# Designing a minibinder against a ferredoxin

The target was ferredoxin from Saccharopolyspora kobensis.

Target sequence: MSWSIEIDANTCIGSGMCAGVAPDQFELVEGYASAKQSQVEPSDEVVDAAESCPVEAILVKEVGSGRVIAPEE

Starting binder sequence: GSENFDIFKESLSALLNENLGVSPDEADEILRSDDPEEVFREVLDYFREEFGDEEVDEFEEEIEDVEFVDGSILIIGAKLIKFFRRLKRRRR

Predicted complex (target, then binder):
Amino acid sequence: MSWSIEIDANTCIGSGMCAGVAPDQFELVEGYASAKQSQVEPSDEVVDAAESCPVEAILVKEVGSGRVIAPEE
Amino acid sequence: GSENFDIFKESLSALLNENLGVSPDEADEILRSDDPEEVFREVLDYFREEFGDEEVDEFEEEIEDVEFVDGSILIIGAKLIKFFRRLKRRRR
């Protein structure tokens, strides 16, 4: 079971919060948040990054079903 | 350093504006202090006015032992943002 990470670069403010929360999965590239891998194993850190983004630029979905894992609602 | 503090303030400003309709000018006033702990407290005071004392009191107890230093400021910011999202979900 894998999750996908989608980041809306147009919404992202480049604050660095996601890279600070989940450095194994996120980085800043030229001022934009970027996922190091587009598909990852489920983890609390990925959820935390999506939930702690102040502008909700990070979307985490279950691969296959497309069910939204984070952020909730 | 001041870079982490800048990230902290920018993230909180965006949170307030995007989710509570706080204007940039009002956010600047809430976040004006140069002391990270004071900024954190001001944001919590704002949440207290919006959502009531009870949940904020419990959150403050959870983070009572937290140190406001450069190495922890982003983690503190993340905790605050996640707390806000929990409050918002409760109010749906």

All structures and binding effects here were computed, not measured, and may be mistaken.

Variant 1. Methionine in place of Leu15, in the binder's first helix, was predicted to be neutral. Leucine had rested against the target's Pro54, which the more flexible methionine only grazed. Small gains and losses elsewhere may have evened things out, and the starting design remained the parent.

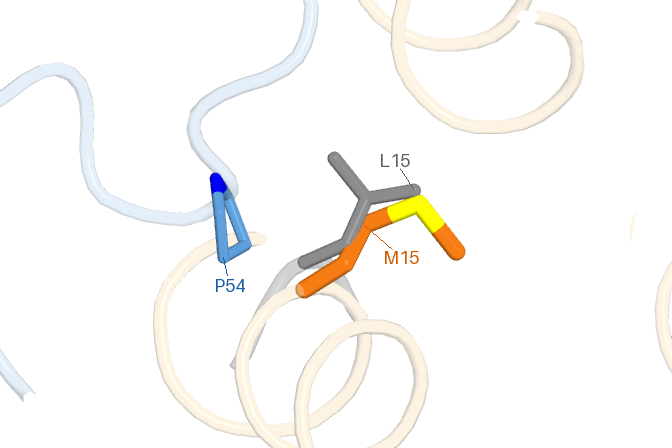
Methionine in place of binder Leu15 near target Pro54, with the old side chain gray, the new one orange and target residues blue. Here and below, any dashes link polar atoms that lie close in one sampled model; the description keeps to bonds found in a majority of the models.

Variant 2. With phenylalanine in place of Leu15 and tyrosine in place of Lys82, computed binding went down. In the parent, Lys82 of the fifth helix lay against the target's Asp48, Glu51 and Ser52, forming a salt bridge with Asp48. The variant could not be placed reliably. Either the lost charge or the bulk of an aromatic ring could have been responsible, and both edits were dropped.

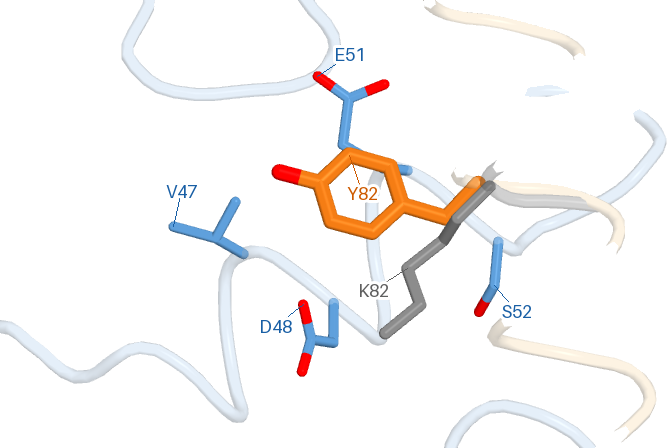
Tyrosine in place of binder Lys82, with target Asp48, Glu51 and Ser52.

Variant 3. Lysine in place of Ile81, in the fifth helix, was predicted to be strongly deleterious. Isoleucine had packed against the target's Ser52 and Pro54, and without it no dependable binding arrangement emerged. Presumably this uncharged patch could not repay the cost of stripping water from a charged group. Isoleucine stayed.

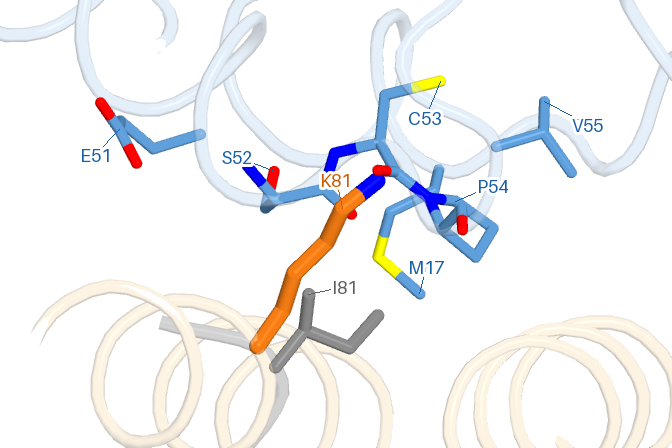
Lysine in place of binder Ile81, overlaid on the parent's pose, with target Ser52, Cys53 and Pro54.

Variant 4. Lysine in place of both Glu10 and Asn19, in the first helix, made computed binding go up. The old residues had scarcely reached the target. Lys10 now lay against the target's Ile13 and Ser15 and hydrogen-bonded to its Gly14 backbone, while Lys19 met its Val55 and formed a salt bridge with its Glu56. Long, positive side chains plausibly suited this acidic protein, although neither edit could be credited alone. This became the parent.

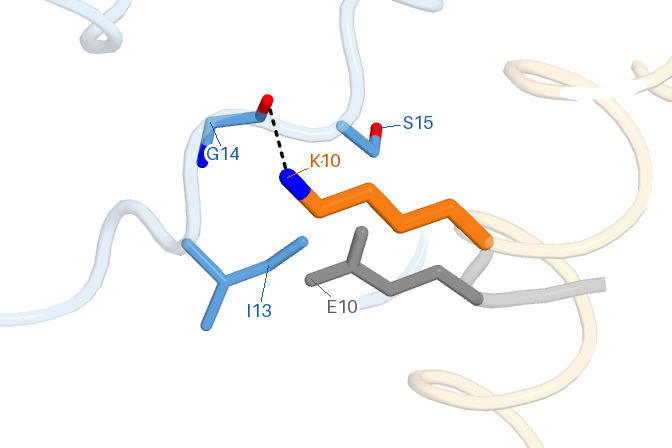
Lysine in place of binder Glu10, with target Ile13, Gly14 and Ser15.

Variant 5. The modelled interface deteriorated with alanine in place of both Ser11 and Arg85. In the first helix, position 11 lost its hydrogen bond to the target's Ser15 and its contact with Pro54. In the fifth, Arg85 had formed salt bridges with the target's Glu51 and Glu56, whereas alanine held no lasting contact. A methyl group could supply neither polar interaction, so either loss may have mattered. The parent was retained.

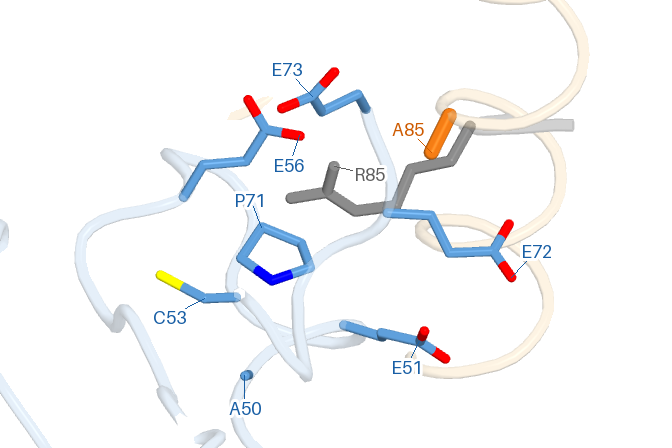
Alanine in place of binder Arg85, with target Glu51, Glu56 and Pro71.

Variant 6. Arginine in place of Ile75, together with lysine in place of Arg90, was predicted to be beneficial. Neither position, both in the fifth helix, touched the target consistently before or after, so the contacts did not explain the gain. Both edits were carried forward.

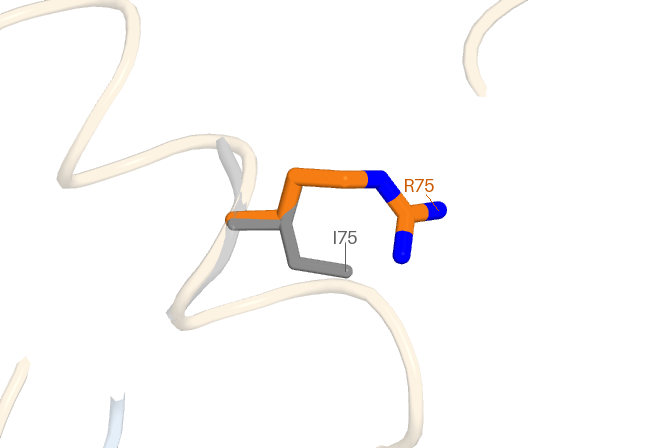
Arginine in place of binder Ile75, with no target residue near enough to draw.

Variant 7. Putting lysine in place of both Ile81 and Arg89 sent computed binding sharply down. In the parent, Ile81 covered the target's Ser52 and Pro54, and Arg89, further along the helix, lay against its Glu72 and Glu73. The variant had no trustworthy pose and was discarded. Lysine at 81 had been very damaging alone, so little could be inferred about position 89.

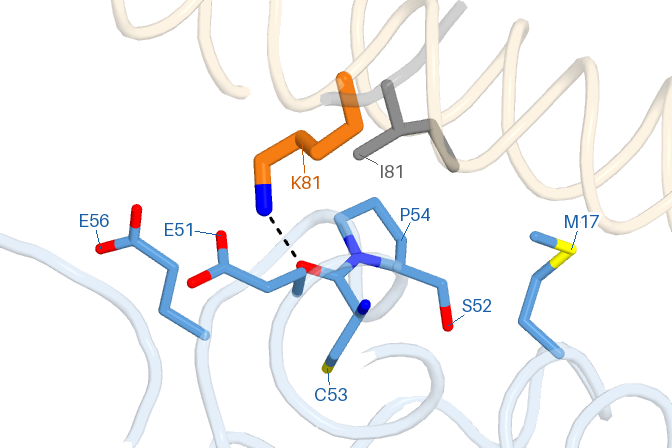
Lysine in place of binder Ile81, with target Ser52, Cys53 and Pro54.

Variant 8. With methionine in place of Leu20 in the first helix and arginine in place of Glu61 in the fourth, the modelled interface improved. Neither the old nor the new residues made steady contact with the target. Reduced long-range repulsion from the acidic target was one possibility, but the cause remained unclear. This variant took over as parent.

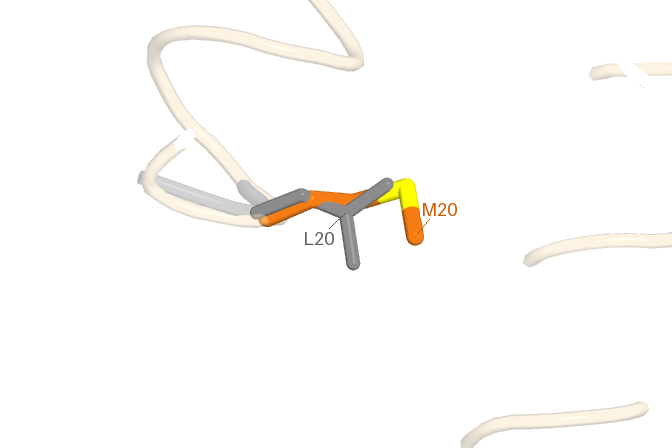
Methionine in place of binder Leu20, with no target residue within drawing range.

Variant 9. Methionine in place of Leu74 and glutamate in place of Arg85, both in the fifth helix, were predicted to be highly deleterious together. Leu74 had sat on the target's Gly20, and Arg85 against its Glu51 and Glu56, with a salt bridge to the latter. No convincing complex was obtained. Setting a negative charge beside those glutamates was the likelier culprit, though it was not tested separately. Neither edit was kept.

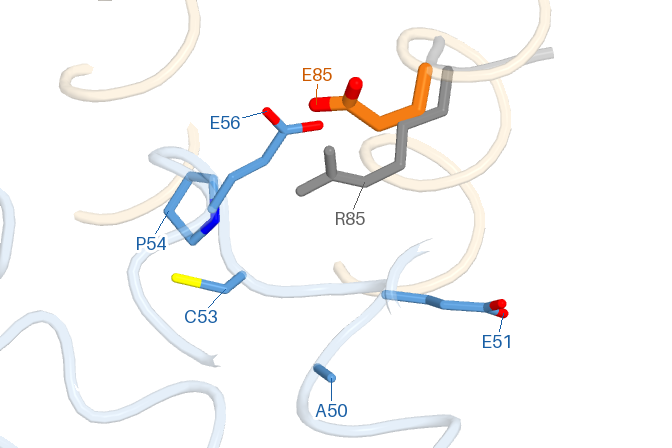
Glutamate in place of binder Arg85, with target Glu51, Pro54 and Glu56.

Variant 10. Aspartate in place of Lys79, in the fifth helix, was predicted to be beneficial. Neither side chain engaged the target steadily, but the binder's Arg75 gained a salt bridge with the target's Asp48, while the binder's Lys10 lost its contacts with target Ile13 and Gly14. Sitting a helical turn from Arg75, the aspartate may have helped orient it. The edit was adopted.

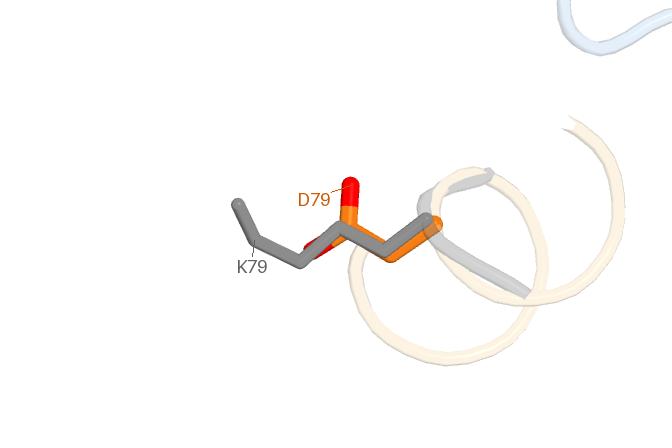
Aspartate in place of binder Lys79, with no target residue close enough to show.

Variant 11. Computed binding held about level with valine in place of Glu18 in the first helix and arginine in place of Glu26 in the second. Valine touched the target's Val55 just as glutamate had, suggesting that either could provide the carbon surface for this contact. Position 26 stayed clear of the target, and the parent stood.

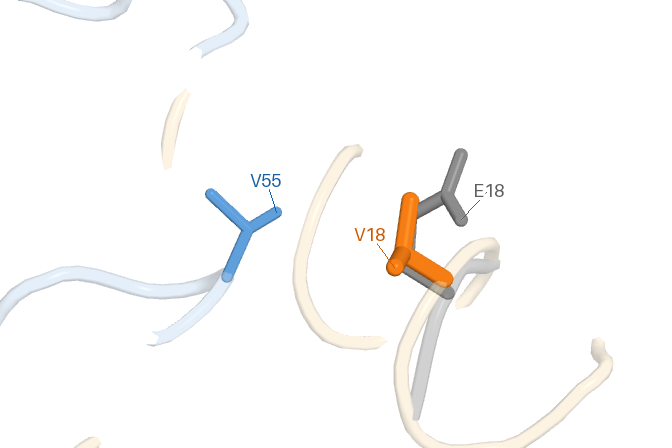
Valine in place of binder Glu18, with target Val55.

Variant 12. Serine in place of Asp35, in a binder loop, was predicted to be neutral. Neither residue had a persistent partner on the target, and removing this negative charge brought no evident advantage. The edit was left behind.

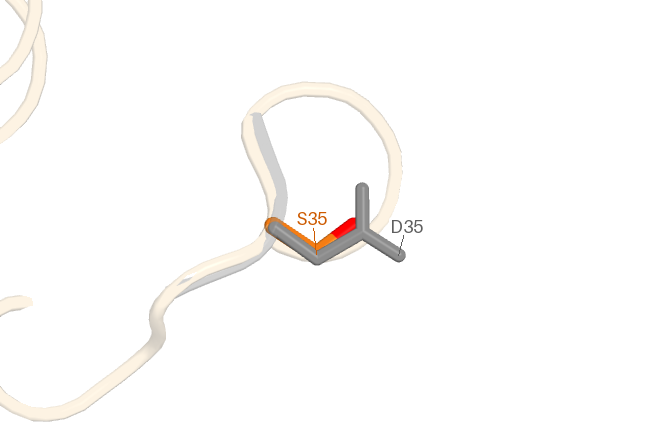
Serine in place of binder Asp35, with no target residue nearby to draw.

Variant 13. Phenylalanine in place of Ile7 and arginine in place of Lys19, both in the first helix, made the modelled interface deteriorate. Isoleucine had fitted against the target's Gly16 and Met17; the ring kept Gly16 but traded Met17 for Gly20 and Leu28. Arg19 preserved the salt bridge to the target's Glu56 and exchanged contact with its Val55 for a hydrogen bond to its Pro54 backbone. The fifth helix also lost contacts, including the bridge from binder Arg85 to target Glu51, so the larger residues may have shifted the binder. The parent was unchanged.

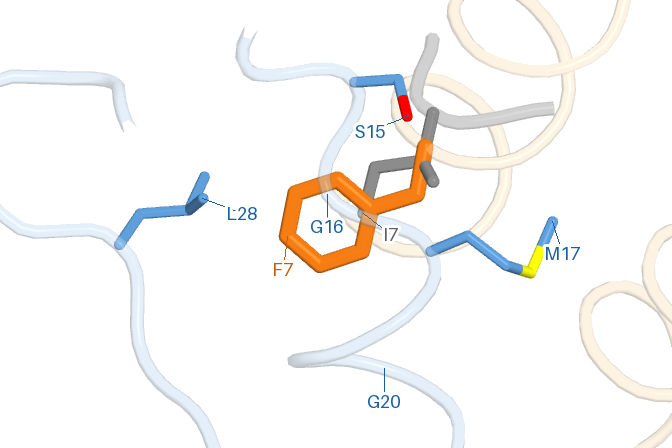
Phenylalanine in place of binder Ile7, with target Gly16, Met17, Gly20 and Leu28.

Variant 14. Computed binding went down steeply with tyrosine in place of Arg85 and histidine in place of Arg89. Tyrosine touched the target's Glu56 and hydrogen-bonded to its Pro54 backbone, but arginine's salt bridges to Glu51 and Glu56 were gone. Histidine only brushed the target's Glu72 and Glu73, where arginine had packed, and the binder's Lys19 lost its salt bridge too. These largely uncharged rings seemed poor partners for a cluster of glutamates, and both arginines were retained.

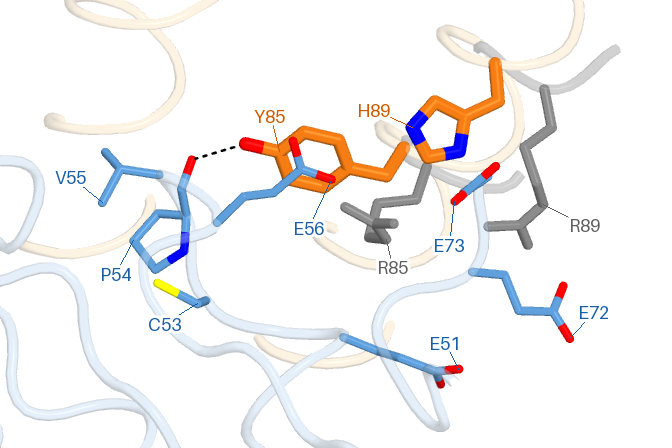
Tyrosine and histidine in place of binder Arg85 and Arg89, with target Glu51, Pro54, Glu56, Glu72 and Glu73.

Variant 15. The modelled interface improved with alanine in place of Glu60 in the fourth helix and histidine in place of Arg91 in the fifth. Neither site had a stable contact with the target in either design, leaving the improvement without a direct explanation. This became the parent.

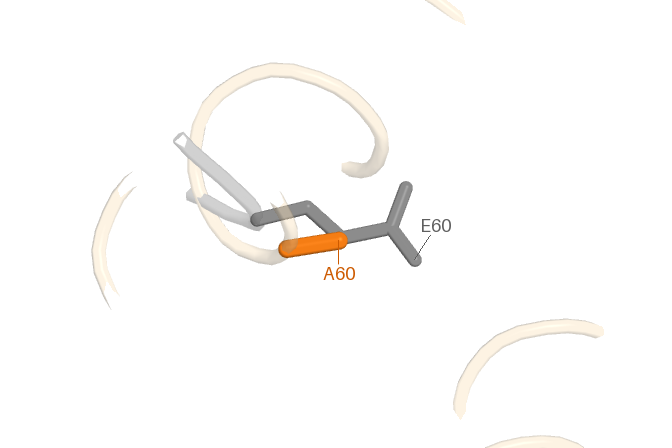
Alanine in place of binder Glu60, with no target residue close enough to appear.

Variant 16. Serine in place of Gly1 and glutamine in place of Lys19 were together predicted to be neutral. The binder's first residue stayed away from the target. Glutamine gave up the salt bridge to the target's Glu56 and the contact with its Val55, but still touched Glu56 and hydrogen-bonded to its Pro54 backbone. That bridge therefore appeared replaceable. Neither edit was carried forward.

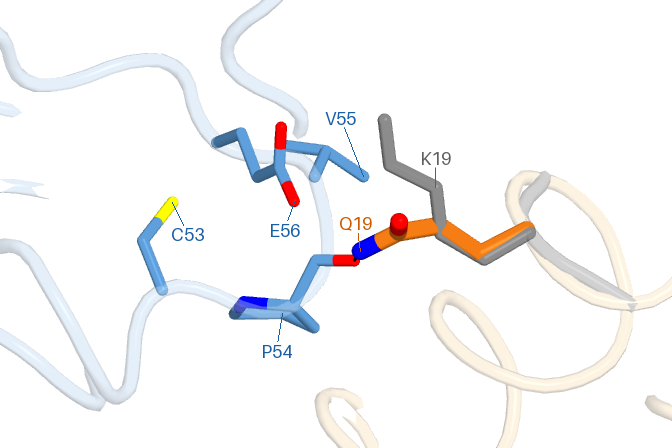
Glutamine in place of binder Lys19, with target Pro54, Val55 and Glu56.

The best design was variant 15, with a confidently modelled interface and predicted binding far above that of the starting design. It carried Lys10, Lys19, Met20, Ala60, Arg61, Arg75, Asp79, Lys90 and His91 as its edits.

Final binder sequence: GSENFDIFKKSLSALLNEKMGVSPDEADEILRSDDPEEVFREVLDYFREEFGDEEVDEFAREIEDVEFVDGSILRIGADLIKFFRRLKRKHR

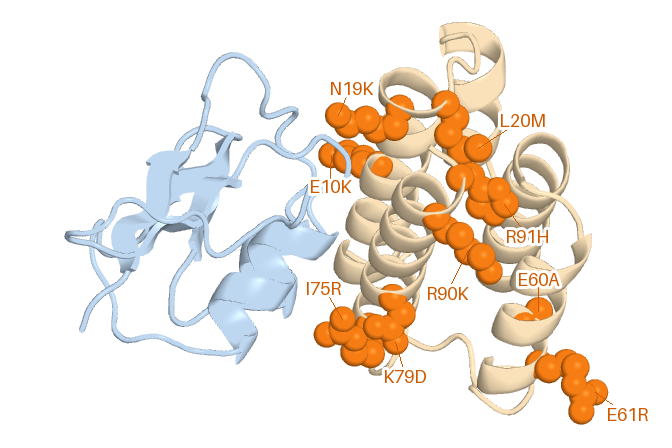
The final complex, with the target pale blue, the binder pale orange and side chains that differ from the start as orange spheres.

For this target, the predictions favor an uncharged center bordered by positive side chains, carried on the binder's first and fifth helices. At the center, hydrophobic Ile81, Leu15 and Ala14 of the binder cover the target's Pro54. Nearby, binder Ile7 and Leu74 offer aliphatic surfaces to target Met17 and Gly20, and the binder's small, polar Ser11 hydrogen-bonds to target Ser15.

Around the border, the predictions favor long, basic residues: binder Arg85 against target Glu51 and Glu56, binder Arg75 and Lys82 against target Asp48, and binder Arg89 against target Glu72. Lysines at binder positions 10 and 19 arrived together with a predicted gain, though glutamine also served at 19.

The clearest thing to avoid is lysine at binder position 81. The predictions also disfavored every variant that replaced Arg85 or introduced aromatic rings at 7, or at 15 and 82, although these all involved paired edits. Positive charge appears most useful where it meets an acidic partner, since removing it at binder position 79, outside the contact surface, raised computed binding.